Nanobody design against a Cyanovirin-N domain-containing protein

Target, a Cyanovirin-N domain-containing protein from Mortierellaceae (possibly one domain of it): MAGNFTSSCRNMKLIDGHILYAECRDFQGEWFQSTLDLDEHLGNDNGVFRWYDKNFSHSAEDVRLVDGGTIAAKLRRWSDQQWESSSVSLNNMITNNDGRLEFSEF

Starting binder, a 116-residue nanobody (VHH): QVQLVESGGGLVQPGGRLRLSCAASGFTFSIYGAQWYRQSPGTERELVAAISSTGSGTDYGDSVKGRFTISRDNAKTTVYLEMNSLKPEDTATYYCSAFIKKRDYWGRGTQVTVSS

In silico complex, binder last:
Amino acid sequence: MAGNFTSSCRNMKLIDGHILYAECRDFQGEWFQSTLDLDEHLGNDNGVFRWYDKNFSHSAEDVRLVDGGTIAAKLRRWSDQQWESSSVSLNNMITNNDGRLEFSEF
Amino acid sequence: QVQLVESGGGLVQPGGRLRLSCAASGFTFSIYGAQWYRQSPGTERELVAAISSTGSGTDYGDSVKGRFTISRDNAKTTVYLEMNSLKPEDTATYYCSAFIKKRDYWGRGTQVTVSS
């Protein structure tokens, strides 16, 4: 099962609208700064966020974190070039692996 | 710099076919969707067809469904519009467009004229 990084990370923020930053606790209780580029794992599927895709930020506006774990944005649709408000929980796929943010492929 | 250059327009008889091309340069083509629009004098631009970045998704204006096919070749950085069963009503300037790095870009257009 994937994700659930927010249970063991703190001080979540977005850098440049697509890089997730957090302080993540390792198995020994030590905190490490970690980043993960969401553009490597998250895309824009006609106005809806899509995991296993890339580069969502290239067609997004008003990108923000909500409650430290949900990404929200206006995403441009390719079908009619209109904007759609969309969100997705990063806990669906982002995990803390011993102090490091990782995309969960398992 | 972003460029979109349309070609393949011309004069064709009703019932004929044409294939338009839109050559793209100056950006990472494969990560953006693209659209074809058309415009006759005195009218607003009308969406004709749209395609997703991978080509897996397409959409069409009602007046061209079943007659036009949009496609793309990401290796050649080109979008195509295959137009079949052309009607005089399809006469227009056809424009390629894309939304690239938060800006709308348009080609200069290619004229399609369907006349006896």
């Amino acid at each position: 099962m994937a994700g659930n990084f927010t249970s063991s990370c703190r001080n979540m923020k977005l850098i440049d609208g697509h890089i997730l930053y957090a302080e993540c606790r390792d198995f020994q209780g030590e905190w490490f700064q970690s980043t993960l580029d969401l553009d490597e794992h998250l895309g824009n599927d006609n106005g809806v966020f899509r995991w296993y895709d890339k580069n969502f930020s290239h067609s997004a506006e008003d990108v923000r974190l909500v409650d430290g774990g949900t990404i929200a944005a206006k995403l441009r649709r390719w079908s009619d070039q209109q904007w759609e408000s969309s969100s997705v929980s990063l806990n669906n796929m982002i995990t803390n692996n011993d102090g490091r943010l990782e995309f969960s492929e398992f | 710099q972003v460029q979109l250059v349309e070609s393949g327009g011309g004069l064709v008889q009703p019932g004929g076919r044409l294939r338009l091309s839109c050559a793209a340069s100056g950006f990472t083509f494969s990560i953006y969707g693209a659209q074809w629009y058309r415009q006759s004098p005195g009218t607003e631009r009308e969406l004709v067809a749209a395609i997703s970045s991978t080509g897996s998704g397409t959409d069409y204006g009602d007046s061209v469904k079943g007659r036009f096919t949009i496609s793309r070749d990401n290796a050649k950085t080109t979008v195509y519009l295959e137009m079949n069963s052309l009607k005089p009503e399809d006469t227009a300037t056809y424009y390629c467009s894309a939304f690239i790095k938060k800006r709308d870009y348009w080609g200069r257009g290619t004229q399609v004229t369907v006349s006896s």

The site on the target comprises helical Ser57, His58 and Ser59, strand residues Arg76, Gln81 and Trp83, and loop residues Asp53, Asn55, Ala60, Trp78, Ser79 and Asp80. The starting binder meets it with all three of its CDR loops. Numbering is sequential along each chain and follows no antibody scheme.

All structures and binding outcomes here are computed, not measured. Each candidate is made from the best design so far, called the reference, and compared with it.

1. Gly33Ala adds a methyl group in CDR1, where the glycine only grazes target Trp78. Predicted binding, given this mutation, rises sharply. Ala33 packs against Trp78, and binder Lys101 gains contact with target His58. The methyl probably fills a small gap beside the indole ring, and alanine may also steady the backbone, being less flexible than glycine. This candidate becomes the reference.

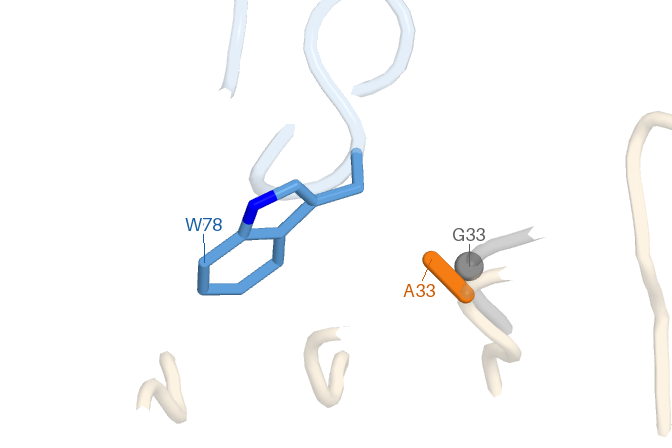
Gly33Ala beside target Trp78, with the old side chain in gray, the new one in orange and target residues in blue. Here and below, any dashes link polar atoms that lie close in one sampled model; the discussion ignores those that don't recur across predictions.

2. Ser52Asn+Lys102Arg changes two loops. Ser52, in CDR2, rests on target Trp78, while Lys102, in CDR3, makes a backbone-to-backbone hydrogen bond with target His58. Following these mutations, the modelled complex is more stable. Asn52 still lies on Trp78. Arg102 keeps the backbone bond, packs against His58 and hydrogen-bonds to the backbone of target Ala60. Arginine's flat, donor-rich tip suits both new roles, but the gain cannot be assigned to either mutation alone. Both are carried forward.

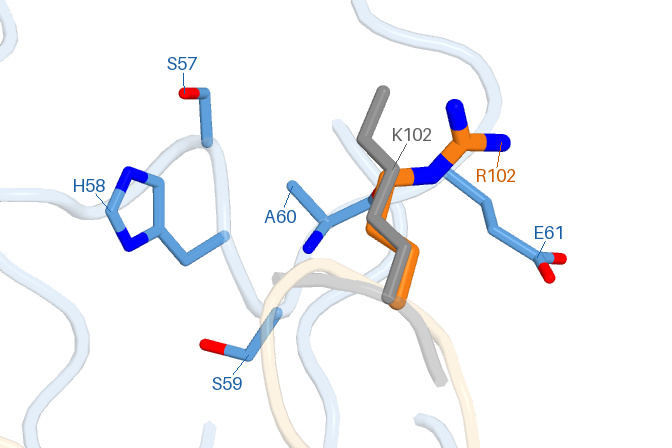
Lys102Arg with target Ser57, His58, Ser59, Ala60 and Glu61.

3. Asp59Glu lengthens an acidic CDR2 side chain that lies against target Ser79. There is reason to expect that this makes binding weaker. Glu59 reaches target Trp78 as well as Ser79, so the contacts alone do not explain the loss. Possibly the longer chain costs more to hold still than the extra packing returns. Asp59 stays.

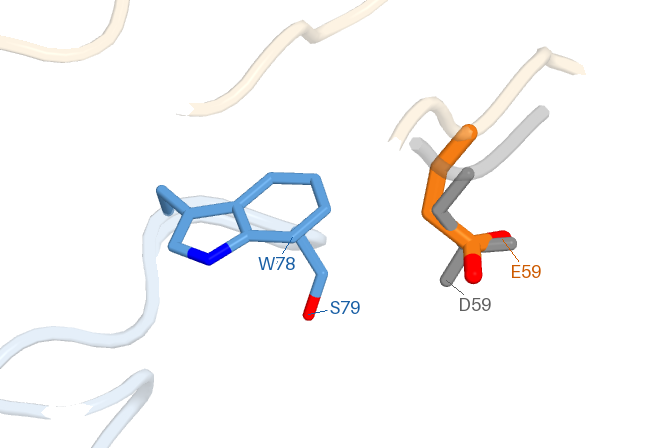
Asp59Glu with target Trp78 and Ser79.

4. Gly57Glu puts an acidic side chain on a CDR2 position that just brushes target Trp78. Computed binding stays about level. Glu57 packs on Trp78 but also brings its negative charge near target Asp45, and the packing and repulsion may roughly cancel. The reference is unchanged.

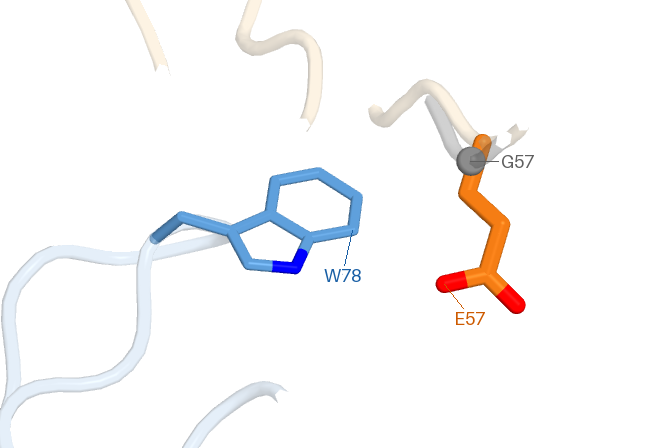
Gly57Glu beside target Trp78.

5. Gln35Arg replaces a CDR1 residue that hydrogen-bonds to the backbone of target Trp78 and both bonds to and packs against target Gln81. Following the mutation, the complex is predicted to be far less stable. Arg35 still touches Gln81, but the glutamine's hydrogen bonds are gone and the new positive charge sits near target Arg76. Binder Tyr37 picks up a bond to Gln81, while binder Arg102 loses its packing on target His58. A neutral amide, able to donate and accept hydrogen bonds, seems to fit here much better than a long cation. Gln35 is retained.

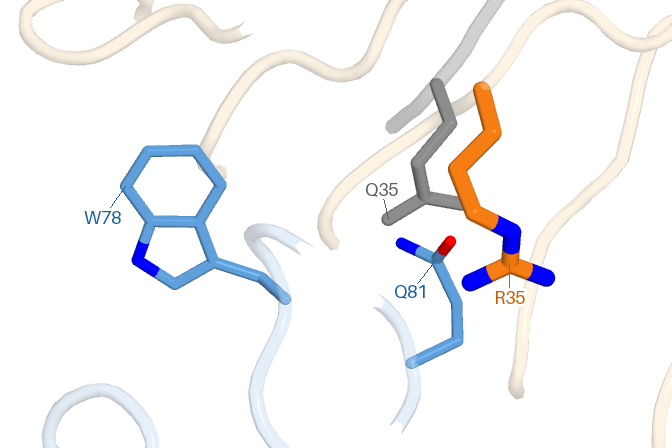
Gln35Arg with target Trp78 and Gln81.

6. Gly57Pro puts a rigid ring in place of the CDR2 glycine at the edge of target Trp78. Binding is expected to be neither much stronger nor much weaker. Pro57 makes no lasting contact, and the binder shifts on the target. Binder Ile31 gains packing on target Asn55 and His58, and binder Gln35 on Trp78. In exchange, Ala33 leaves Trp78, and the hydrogen bonds from Tyr32 to His58 and from Gln35 to the Trp78 backbone are lost. The trade appears roughly even, and Gly57 stays.

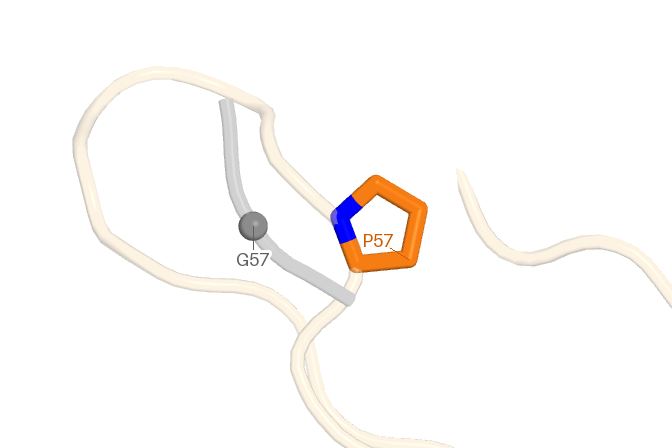
Gly57Pro, with the earlier binder laid onto the new pose and no target residue near enough to be drawn.

7. Asp104Ile swaps a hydrophobic side chain for the CDR3 aspartate that forms a salt bridge with target Arg76. Predicted binding drops steeply. The candidate has no reliable placement on the target, so its contacts cannot be described. Isoleucine cannot pair with arginine, and losing that pairing is a likely cause. The mutation is discarded.

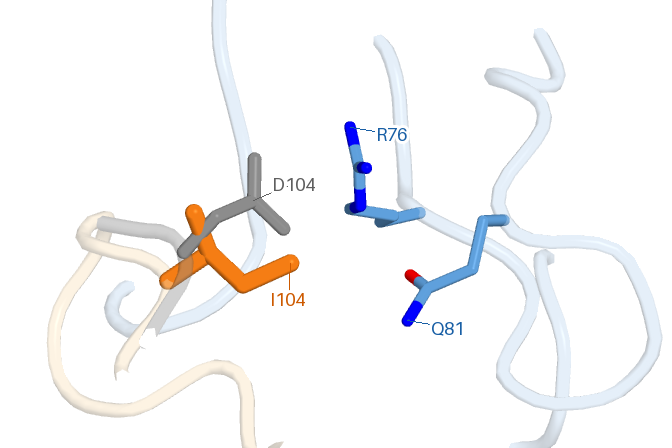
Asp104Ile with target Arg76 and Gln81.

8. Tyr32Asp replaces a CDR1 aromatic residue that packs on target His58 and hydrogen-bonds to it. Following this change, the computed complex is much less stable. Asp32 keeps both kinds of contact, but the surrounding interface rearranges. Binder Gln35, Ala50 and Lys101 lose their packing on target Gln81, Ser79 and His58 respectively. Binder Leu47 now meets Ser79, and binder Thr54 and Ser56 hydrogen-bond to target Asp53. The tyrosine ring may provide a broad support that a short, charged side chain cannot. Tyr32 remains.

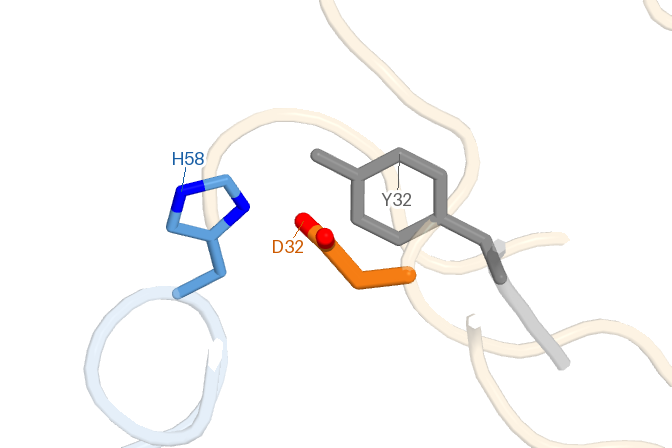
Tyr32Asp beside target His58.

9. Asp104Glu keeps the charge of the CDR3 residue paired with target Arg76 and adds a methylene group. There is reason to expect that this makes binding far weaker. No trustworthy binding geometry emerges. Taken with Asp104Ile, this suggests that negative charge alone is not enough, and that the carboxylate must sit at aspartate's reach, whether for the salt bridge or for the shape of the loop. Asp104 is kept.

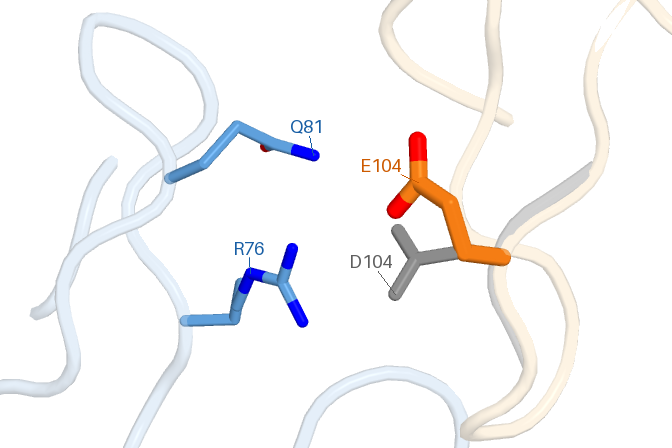
Asp104Glu laid onto the earlier design's pose, with target Arg76 and Gln81.

10. Tyr32Thr+Gly57Ile introduces two beta-branched residues. Tyr32 packs on and hydrogen-bonds to target His58, and Gly57 skims target Trp78. Given the pair, modelled binding falls a long way, and the binder's position becomes uncertain. Loss of the ring is the more plausible cause, since Tyr32Asp also fares badly while position 57 tolerates glutamate and proline. However, neither mutation is tested alone, and neither is adopted.

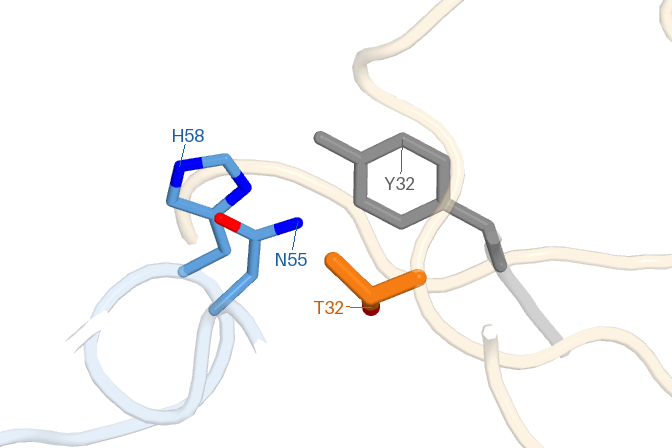
Tyr32Thr with target Asn55 and His58.

11. Asp59Ile+Lys101Arg alters the CDR2 residue on target Ser79 and a CDR3 residue on target His58. Following these mutations, the complex is predicted to be much less stable, with no dependable arrangement of the two chains. Isoleucine may be ill suited to the polar serine, or arginine may crowd the histidine, but the effects cannot be separated. The reference stands.

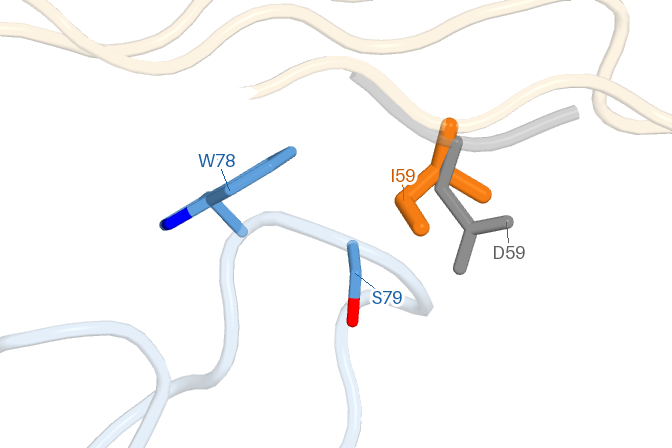
Asp59Ile with target Trp78 and Ser79.

12. Lys101Ile replaces the flexible, charged CDR3 side chain on target His58 with a branched hydrocarbon. There is reason to expect that this makes binding stronger. Ile101 packs on the same histidine, so the contacts show no obvious difference. The lysine forms no salt bridge here, and isoleucine probably covers the ring without the cost of ordering a long chain or partly burying a charge. This candidate is the new reference.

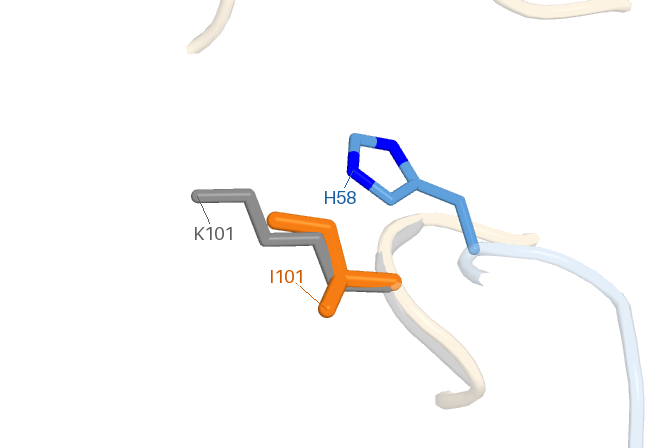
Lys101Ile beside target His58.

13. Phe99Glu+Ile101Lys changes two CDR3 residues. Phe99 lies against target Ser59, Arg76 and Trp83, and Ile101 against target His58. Computed binding drops heavily, and the candidate cannot be placed with confidence. Lys101 is present in earlier designs that dock well, which points to Glu99 as the main cause. Although glutamate could in principle pair with Arg76, it probably cannot replace a ring packed among these side chains. Both mutations are rejected.

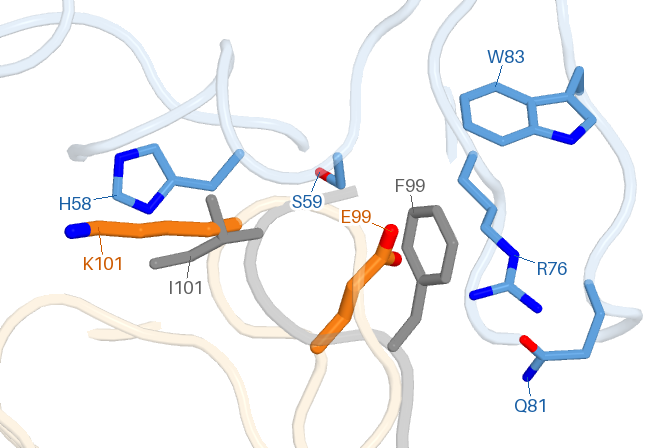
Phe99Glu+Ile101Lys with target His58, Ser59, Arg76, Gln81 and Trp83.

14. Arg102Gly removes the side chain of a CDR3 residue that, in the current reference, packs on target His58 and shares a backbone hydrogen bond with it. Following the mutation, the modelled complex is far less stable. Gly102 keeps the backbone bond, and binder Ile101 adds a similar one to His58, but the packing from position 102 disappears. Backbone bonding apparently cannot make up for the side chain, and glycine may also loosen the loop. Arg102 stays.

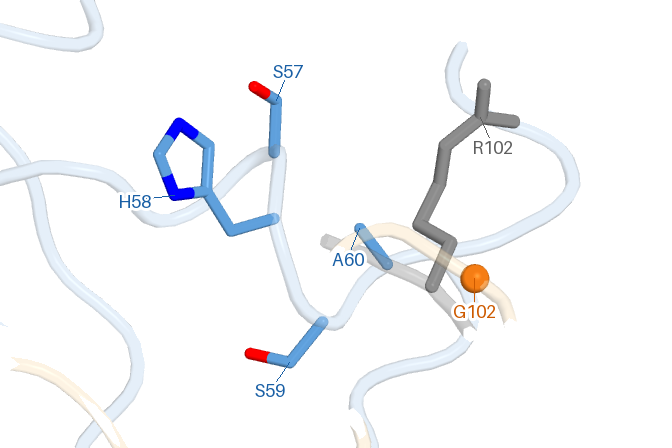
Arg102Gly with target Ser57, His58, Ser59 and Ala60.

15. Ser53Lys places a long, basic side chain at a CDR2 position with no persistent target contact. Binding is expected to be stronger. Binder Lys53 forms a salt bridge with target Asp53. The likely benefit is that lysine reaches an acidic group beyond the range of serine, without giving up an existing contact. This candidate becomes the reference.

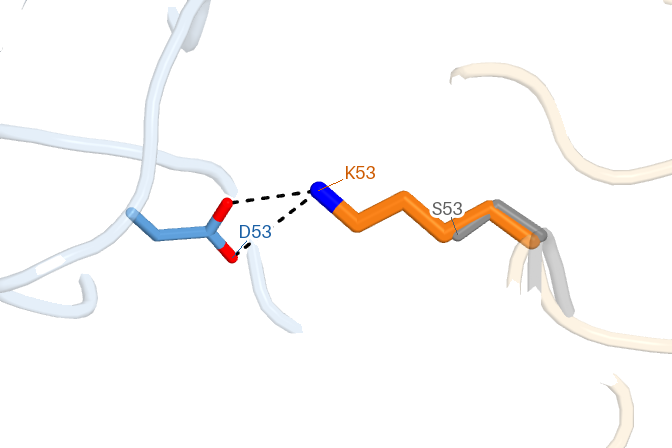
Binder Ser53Lys beside target Asp53.

16. Ala50Leu+Phe99His enlarges a CDR2 residue that sits on target Trp78 and Ser79, and puts a smaller, more polar ring in place of the CDR3 phenylalanine on target Ser59, Arg76 and Trp83. Predicted binding, given both, drops markedly, and no convincing pose is found. Leucine may be too bulky for the space, and histidine may pack less well than phenylalanine. Either or both could be responsible, and neither is carried forward.

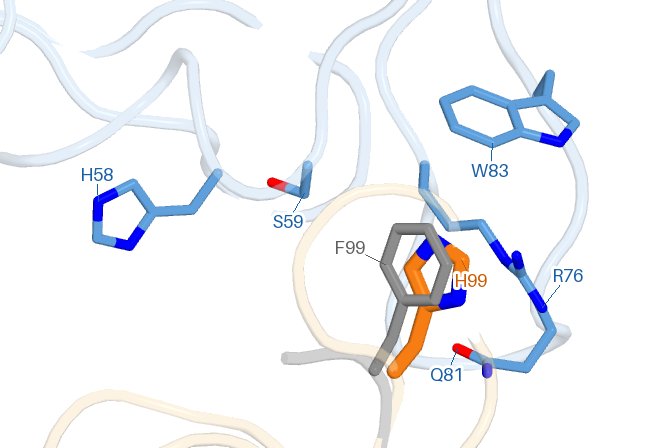
Phe99His laid onto the earlier design's pose, with target His58, Ser59, Arg76, Gln81 and Trp83.

The best design overall is candidate 15, which carries Gly33Ala+Ser52Asn+Ser53Lys+Lys101Ile+Lys102Arg. It is predicted to bind far better than the starting nanobody, and its interface is modelled with confidence. In that model, binder framework residue Leu47 also packs on target Asp80, while the bond from binder Arg102 to target Ala60 is no longer seen.

Final sequence: QVQLVESGGGLVQPGGRLRLSCAASGFTFSIYAAQWYRQSPGTERELVAAINKTGSGTDYGDSVKGRFTISRDNAKTTVYLEMNSLKPEDTATYYCSAFIIRRDYWGRGTQVTVSS

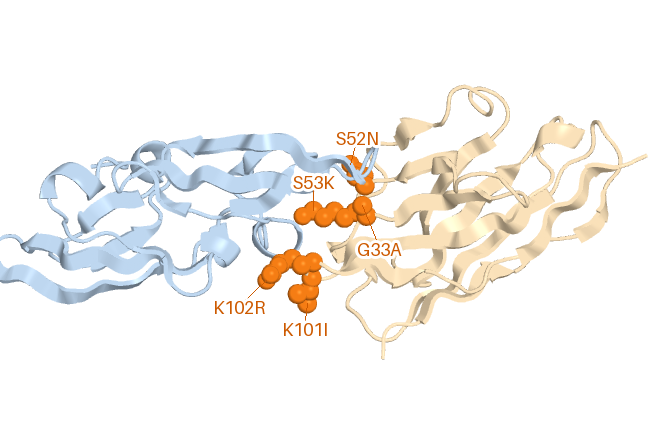
The whole final complex, with the target in pale blue, the binder in pale orange and the side chains that differ from the start as orange spheres.

The predictions favor a binder that packs closely around target Trp78 and His58 and pairs precisely with nearby charges. At Trp78, they favor alanine over glycine at binder position 33, and the neutral Gln35 bonding to the Trp78 backbone and to target Gln81. Binder Ala50 and Asn52 also lie on Trp78, though their separate contributions are untested. At His58, they favor the binder's aromatic Tyr32, hydrophobic Ile101 and a substantial side chain at 102, here arginine. Binder Phe99 suits the patch formed by target Ser59, Arg76 and Trp83. The preferred charge pairs are binder Asp104 with target Arg76, and binder Lys53 with target Asp53.

The predictions disfavor arginine at binder position 35, near the target's own Arg76, and an acid in place of the ring at 32 or 99. They also disfavor glycine at 102, isoleucine at 104, and lengthening aspartate to glutamate at 59 or 104. Binder position 57 accepts glutamate or proline, but neither brings a predicted gain.